Q: The target is a NUDIX domain-containing protein from Oceanospirillum: MSRERIAALPVRKRKNRADEICLVTSRQHGYWMIPMGKKERKLSKADVARLEAYEEAGVLGTLSRRKCFAVNTCSGKKGKKRSVIIYPMKVRNILKRWPEKRERKRCWIPVKKLKKYLADKTLAKAISKQLI

The starting binder is an antibody Fv: VH: QVQLVQSGAEVKKPGSSVKVSCKASGGSFSDSSISWVRQAPGQGLEYLGWIFPKRGATKYNEKFKGRVTITADKSTSTAYMELSSLRSEDTAVYYCARDLGSELFLLKLEYWGQGTMVTVSS VL: DVVMTQSPLSLPVTLGQPASISCRSSQSVELENGTSMLYWFQQRPGQSPRRLIYKASNRDSGVPDRFSGSGSGTDFTLKISRVEAEDVGVYYCMQGVLQPATFGQGTKLEIK

Structure prediction before any mutation:
């Protein structure tokens, strides 16, 4: 049985450049990932995605429930199966300070570089296919 | 044109609960957030939490988690704040405040209700 | 929690004279684009708070131009160029970007 995770995919527009994706480092091992967490009893999945983007990456924006998609993949280095439900987010605000800033690094990368940066290569492929 | 009208003053005994209402008019109730803030006599402002009525999402100040419940009724455009296990320290004016078209987690407190005095005494 | 510190806490002012209120946050309230998510409120005696300034320096609709806000990062100022009798009340700064929202202690402005 796959573990379910809810993720935000923060996308920012750049003038005269490719769109960029926000990645964060994992707490324990420092590998690059998208903001994500487990479902929560009192929150919709979209609200979980918003919360994780805020807490982990310090980004706020609008989600599209219609454009959400799921990826079956294996987590991190240990290869545990998971289902990741991904909500694309149009970034509107980027915080300079955010709840998990001291525990996580944040970066912005072009969509074409996702496979290079994102530790989960299956996830990177699915995201690239959905955005391009 | 945006207006927030709150329910009247209440006197409560310690250990009981109070539920304050906040009726909103103007703009889209569903596409706004309602926050609750209190002010003890002679003291400053203290944030309690918010609700986004469209989705029912809530977020509470951890200080009050477990005692405060914020709800909304879209059909009447009314938000509610319930505070349980009242203590004398909960004596305060309770305000609702509203943000139109708000983003979650960015609180601006654009519009304020008139306040509801809640007195907790033996 | 982000601590908001105001000074002075009591501000007696002669009618027609300027007034200045300081607010410092324990953490930056800036966005990456430099916008400071800092707000100022006025509470007249017996009334609910009213927002005066949003995003550090922008006056809300209906706020007289004698009120101005400035500052960035962690240090902010509210100024009243010429205090009028109707300006009596308590002034609060607030941040709402790092949950929970937090307020300064308030600055009581009085006419001496």
């Amino acid at each position: 049985m796959s573990r379910e995770r809810i993720a935000a995919l923060p996308v920012r527009k750049r003038k005269n450049r490719a769109d960029e994706i926000c990645l964060v480092t994992s707490r324990q091992h420092g590998y690059w990932m998208i903001p994500m967490g487990k479902k929560e009893r009192k929150l919709s999945k979209a609200d979980v995605a918003r919360l994780e983007a805020y807490e982990e990456a310090g980004v706020l924006g609008t989600l599209s429930r219609r454009k959400c998609f799921a990826v079956n993949t294996c987590s991190g280095k240990k290869g545990k199966k998971r289902s990741v439900i991904i909500y694309p987010m149009k970034v509107r605000n980027i915080l300079k300070r955010w709840p998990e800033k001291r525990e996580r690094k944040r970066c912005w990368i072009p969509v074409k570089k996702l496979k290079k940066y994102l530790a989960d290569k299956t996830l990177a492929k699915a995201i690239s296919k959905q955005l391009i | 044109q945006v207006q927030l009208v709150q329910s009247g003053a209440e006197v409560k005994k310690p250990g009981s609960s109070v539920k304050v209402s906040c009726k909103a008019s103007g703009g889209s109730f569903s596409d706004s957030s309602i926050s609750w803030v209190r002010q003890a006599p002679g003291q400053g402002l203290e944030y309690l939490g918010w609700i986004f009525p469209k989705r029912g999402a809530t977020k509470y100040n951890e200080k009050f988690k477990g005692r405060v419940t914020i709800t909304a009724d879209k059909s009447t455009s009314t938000a509610y704040m319930e505070l349980s296990s009242l203590r004398s320290e909960d004596t305060a004016v309770y305000y609702c405040a509203r943000d139109l078209g708000s983003e979650l987690f960015l609180l601006k407190l654009e519009y304020w209700g008139q306040g509801t005095m809640v007195t907790v005494s033996s | 929690d982000v601590v908001m510190t105001q000074s002075p806490l009591s501000l007696p002012v002669t009618l027609g004279q300027p007034a200045s209120i300081s607010c410092r946050s324990s953490q930056s309230v800036e966005l990456e684009n430099g916008t400071s998510m800092l707000y100022w409120f006025q509470q007249r005696p017996g009334q609910s708070p009213r927002r005066l300034i949003y995003k550090a320096s922008n006056r809300d609709s209906g706020v007289p131009d004698r009120f101005s806000g400035s500052g960035s990062g962690t240090d902010f100022t509210l100024k009243i160029s010429r205090v009028e009798a109707e300006d009596v009340g308590v002034y609060y700064c607030m941040q709402g970007v790092l949950q929970p929202a937090t307020f300064g202690q308030g600055t009581k402005l009085e006419i001496k």

How does it sit?

A: With each chain numbered sequentially, heavy F105 in CDR-H3 rests against target R50, L51, Y54 and L60, a mostly helical patch. CDR-L1 follows target N93 to K96, forming backbone hydrogen bonds, while CDR-L3 meets target Y54, L95 and R97. All structures and outcomes here are computed predictions, not laboratory measurements.

Q: What does light E32W do?

A: Light E32 in CDR-L1 pairs backbones with target I94 and forms a salt bridge with target R106. Tryptophan is predicted to impair binding. The model cannot place this variant reliably; perhaps the ring is too bulky beside the target strand.

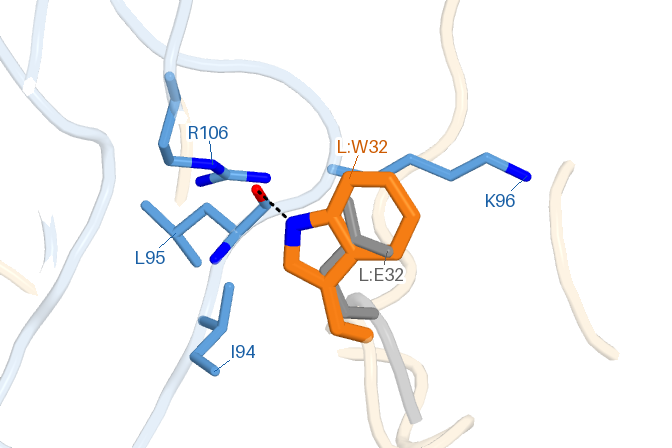
Light E32W, old side chain gray and new orange, with target I94, L95, K96 and R106 in blue. These views use one predicted model apiece and draw its polar contacts as dashes; only those that persist from model to model count as bonds in the text.

Q: And heavy F105I?

A: This replaces the ring lying against target R50, L51, Y54 and L60. The variant is less likely to bind, by the model. Its placement is uncertain, but isoleucine, which branches close to the backbone, may fit this patch poorly. The starting design remains the current lead.

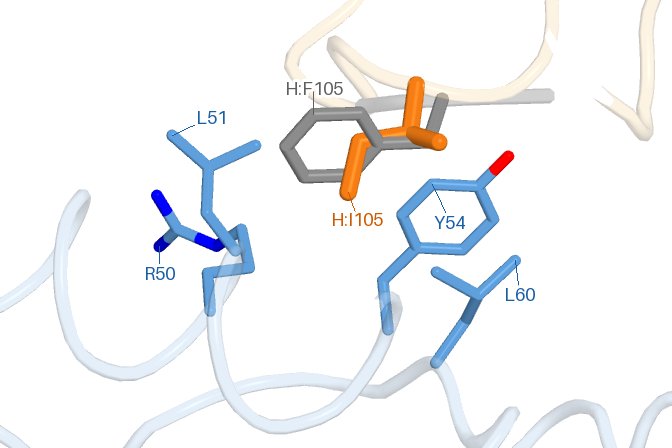
Heavy F105I with target R50, L51, Y54 and L60.

Q: What about heavy A57M?

A: Heavy A57 in CDR-H2 only grazes target D47. The modelled interaction gets far stronger, making this the current lead. Methionine reaches target L43, D47 and L51. Its long, flexible side chain probably buries nonpolar surface beyond alanine's reach, outweighing contacts lost elsewhere with target R50, N93 and I94.

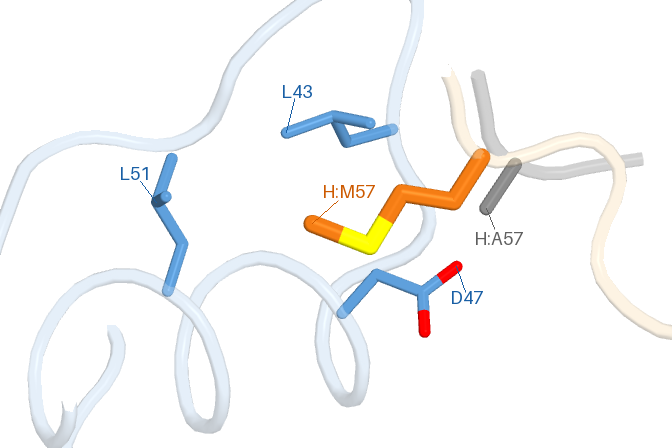
Heavy A57M with target L43, D47 and L51.

Q: How does light E32V fare?

A: In the current lead, the glutamate touches target I94 and K96 and pairs with R106. Valine is predicted to be tolerated, without gain, and is not adopted. It loses the salt bridge but keeps the backbone bond and packing with target I94, suggesting that the charge is dispensable.

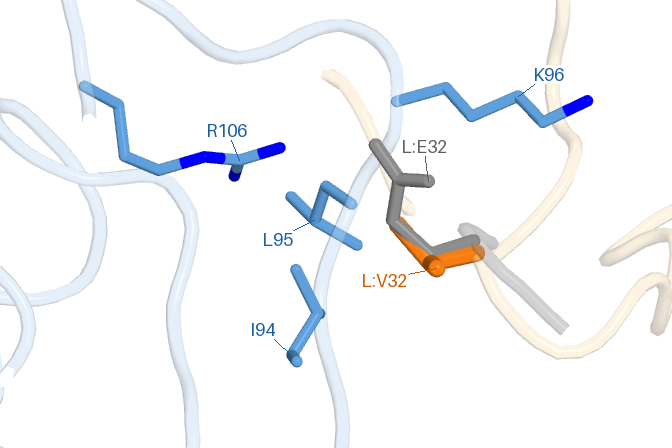
Light E32V with target I94, L95, K96 and R106.

Q: What happens with heavy R55H?

A: Heavy R55 in CDR-H2 lies against target D47 and the similarly positive R50. Predicted binding is about unchanged, so the current lead stands. Histidine hydrogen-bonds to target D47 and may ease repulsion, but losing backbone bonds to target K96 and Y54 elsewhere could cancel the benefit.

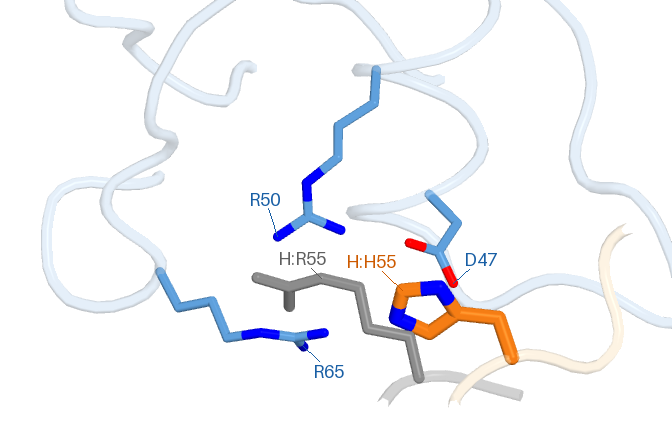
Heavy R55H with target D47, R50 and R65.

Q: And heavy L106S together with light Q27I/L31N/L98Q?

A: Heavy L106 contacts target L60, light L31 meets target N93 and L95, and light L98 meets target R97 and W98. Light Q27 just brushes target R97. The combination is predicted to be severely damaging and is dropped. No dependable arrangement emerges. Making three leucines polar plausibly removes nonpolar packing, though no single mutation can be blamed.

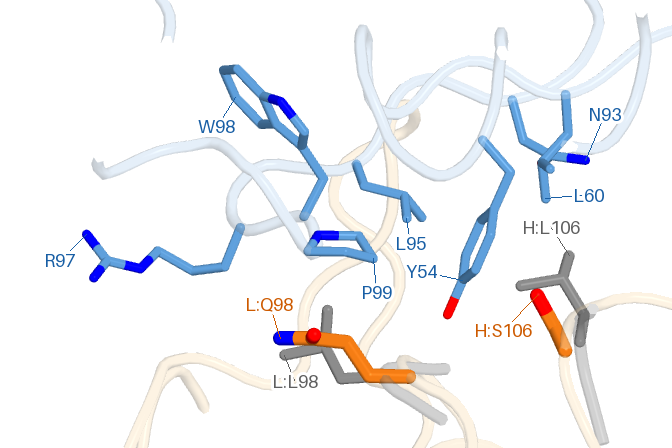
Light L98Q and heavy L106S, laid onto the earlier design's pose, with target Y54, L60, N93, L95, R97, W98 and P99.

Q: What does light S28K do?

A: Light S28 in CDR-L1 sits at the fringe of target K96 and R97. The modelled interaction gets far weaker, so serine stays. Lysine puts a positive charge near target K96, making repulsion the likely cause.

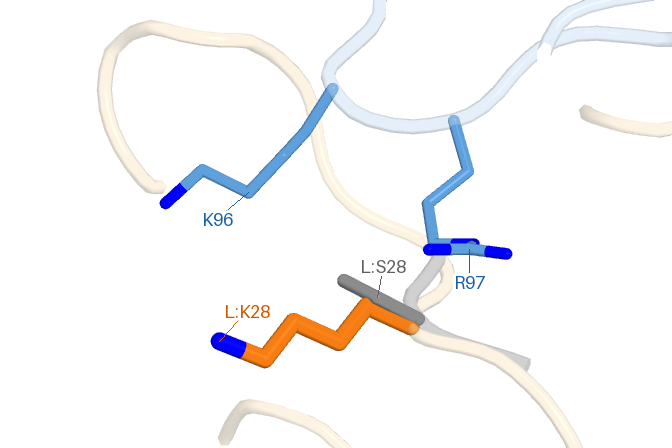
Light S28K with target K96 and R97.

Q: What about heavy F105L with light S28D/E30D/E32V?

A: Heavy F105 covers the helical patch, and light S28 skims target K96 and R97. Light E30 holds target K96 by a backbone bond and a salt bridge, while light E32 engages target I94, K96 and R106. Together the mutations are predicted to improve binding, and all enter the current lead.

Heavy L105 retains target L51, Y54 and L60. Light D30 and V32 keep the backbone bonds but lose the salt bridges, and light D28 now pairs with target K96. Preserved packing with a relocated charge pair may help, but the credit cannot be divided.

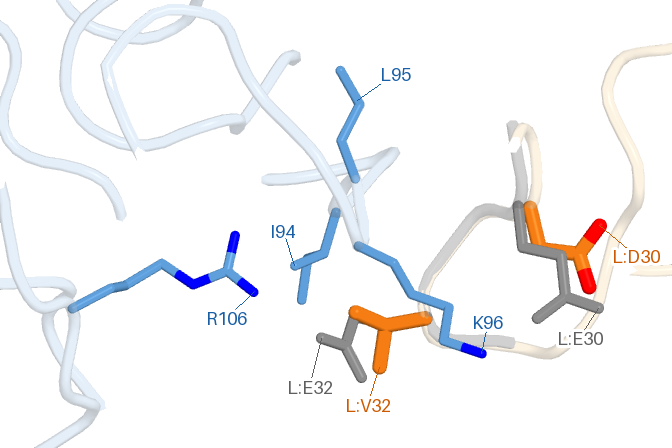
Light E30D/E32V with target I94, L95, K96 and R106.

Q: How does heavy R55S compare?

A: The arginine now has a salt bridge to target D47, while lying near target R50 and R65. Serine is predicted to be advantageous and joins the current lead. It hydrogen-bonds to target D47 without the like-charge pairing. Histidine offers that bond too, with no gain, so serine's small size may also matter.

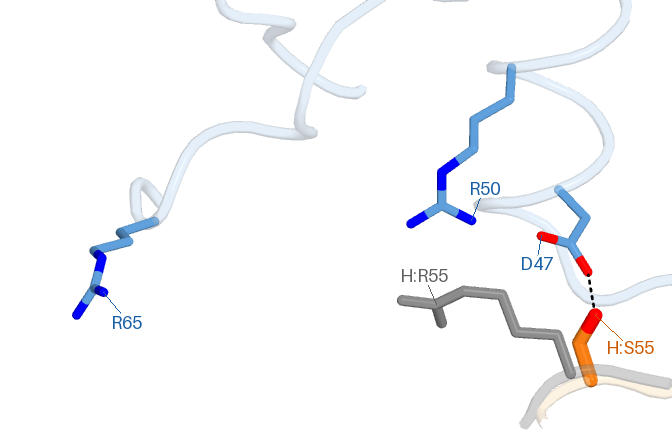
Heavy R55S with target D47, R50 and R65.

Q: And light V97F?

A: Light V97 in CDR-L3 nestles against target L95, and its backbone bonds to target Y54. By the model, this variant is far less likely to bind, so valine stays. Phenylalanine touches target R97 instead, light L98 shifts from target R97 to P99, and light D30 loses its backbone bond. The ring seems to push both loops out of position.

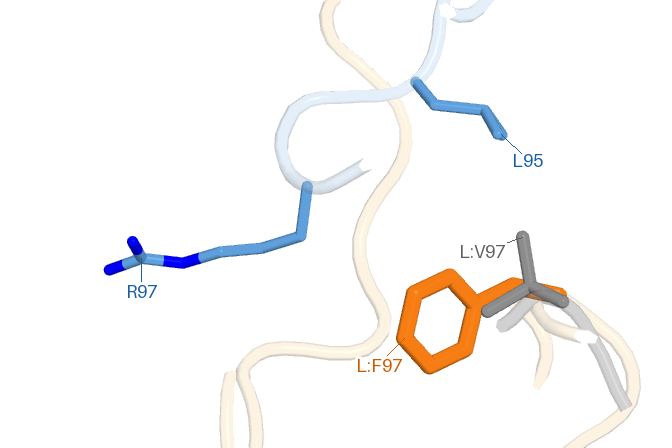
Light V97F with target L95 and R97.

Q: What happens with light L31S?

A: The leucine rests on target N93 and L95. Serine is predicted to impair binding sharply and is not kept. It makes only glancing contact with target I94, L95 and K96, while heavy L106 leaves target L60 and N93. Light L31 may therefore help seat both chains.

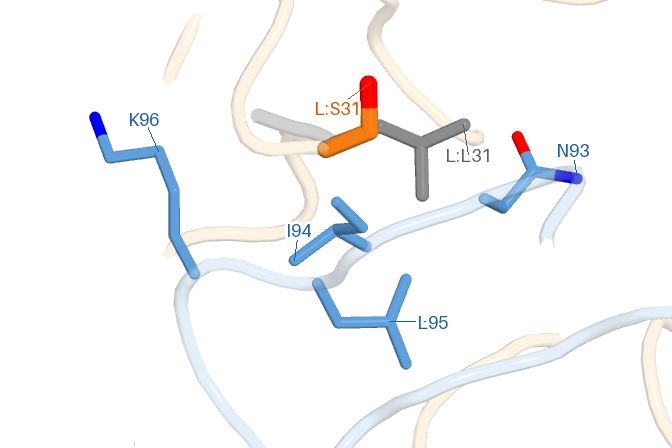
Light L31S with target N93, I94, L95 and K96.

Q: What about a larger residue there, light L31Y?

A: It replaces the same leucine against target N93 and L95. The modelled interaction again gets far weaker, leaving the current lead unchanged. There is no trustworthy structure to inspect, but alongside serine, this suggests a site suited to a medium-sized nonpolar side chain.

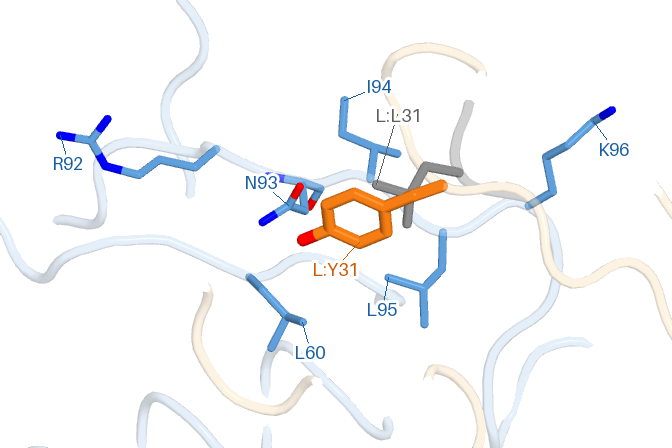
Light L31Y, laid onto the earlier design's pose, with target L60 and R92 through K96.

Q: What does the reversal light D28S do?

A: The aspartate touches target K96 and R97, forming a salt bridge with the former. Reversal is predicted to be tolerated, with no clear change, and the current lead keeps aspartate. Serine scarcely reaches either residue, so that salt bridge apparently adds little.

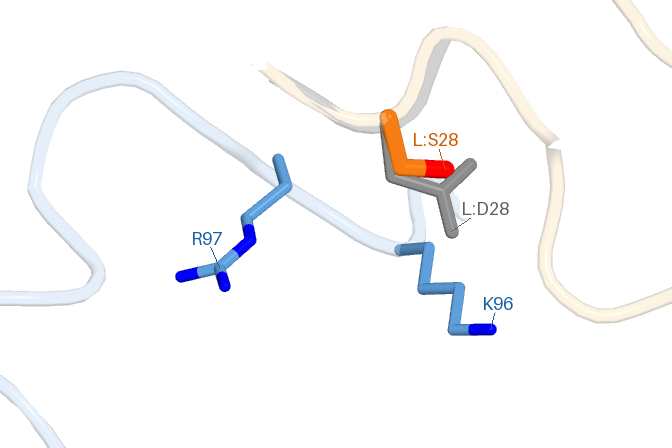
Light D28S with target K96 and R97.

Q: And light D30W?

A: Light D30 pairs backbones with target K96. Tryptophan is predicted to be highly damaging and is not adopted. It leans against target K96, but the backbone bond disappears. A new salt bridge from light D28 to target R97 does not compensate, suggesting that backbone alignment matters more.

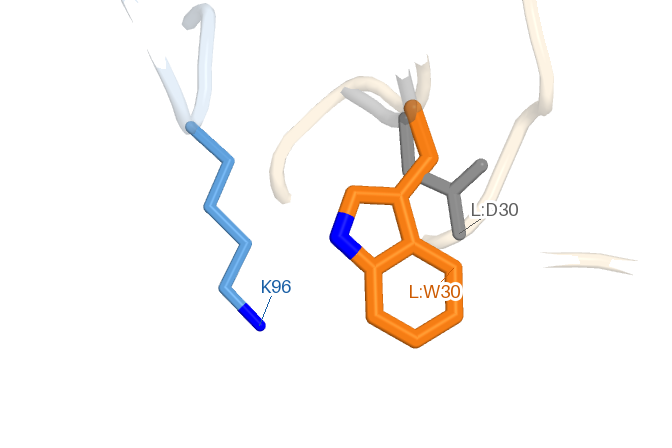
Light D30W with target K96.

Q: Which design comes out best overall?

A: The one carrying heavy R55S/A57M/F105L and light S28D/E30D/E32V: VH: QVQLVQSGAEVKKPGSSVKVSCKASGGSFSDSSISWVRQAPGQGLEYLGWIFPKSGMTKYNEKFKGRVTITADKSTSTAYMELSSLRSEDTAVYYCARDLGSELLLLKLEYWGQGTMVTVSS VL: DVVMTQSPLSLPVTLGQPASISCRSSQDVDLVNGTSMLYWFQQRPGQSPRRLIYKASNRDSGVPDRFSGSGSGTDFTLKISRVEAEDVGVYYCMQGVLQPATFGQGTKLEIK

It is predicted to bind far better than the start, with a confidently modelled interface.

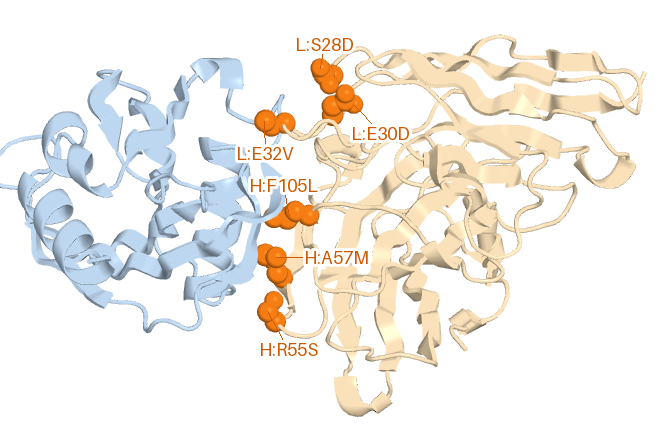
The whole final complex, target pale blue and binder pale orange, with side chains that differ from the start as orange spheres.

Q: What does this target want from a binder?

A: The predictions favor nonpolar coverage around target L43, L51, Y54 and L60, supplied by heavy M57, L105 and L106, with the long methionine the clearest gain. Nearby, they favor small, polar heavy S55 facing target D47. Heavy K59 pairs with target E55, though no variant tests it.

Along target N93 to W98, they favor backbone bonds from light D30 and V32, supported by aliphatic light L31 and V97, with light L98 alongside. Salt bridges from light 28 and 32 appear optional. They disfavor bulky aromatics at light 30, 31, 32 and 97, serine at light 31, isoleucine at heavy 105, and positive charge at light 28 or heavy 55, where the target already presents its own.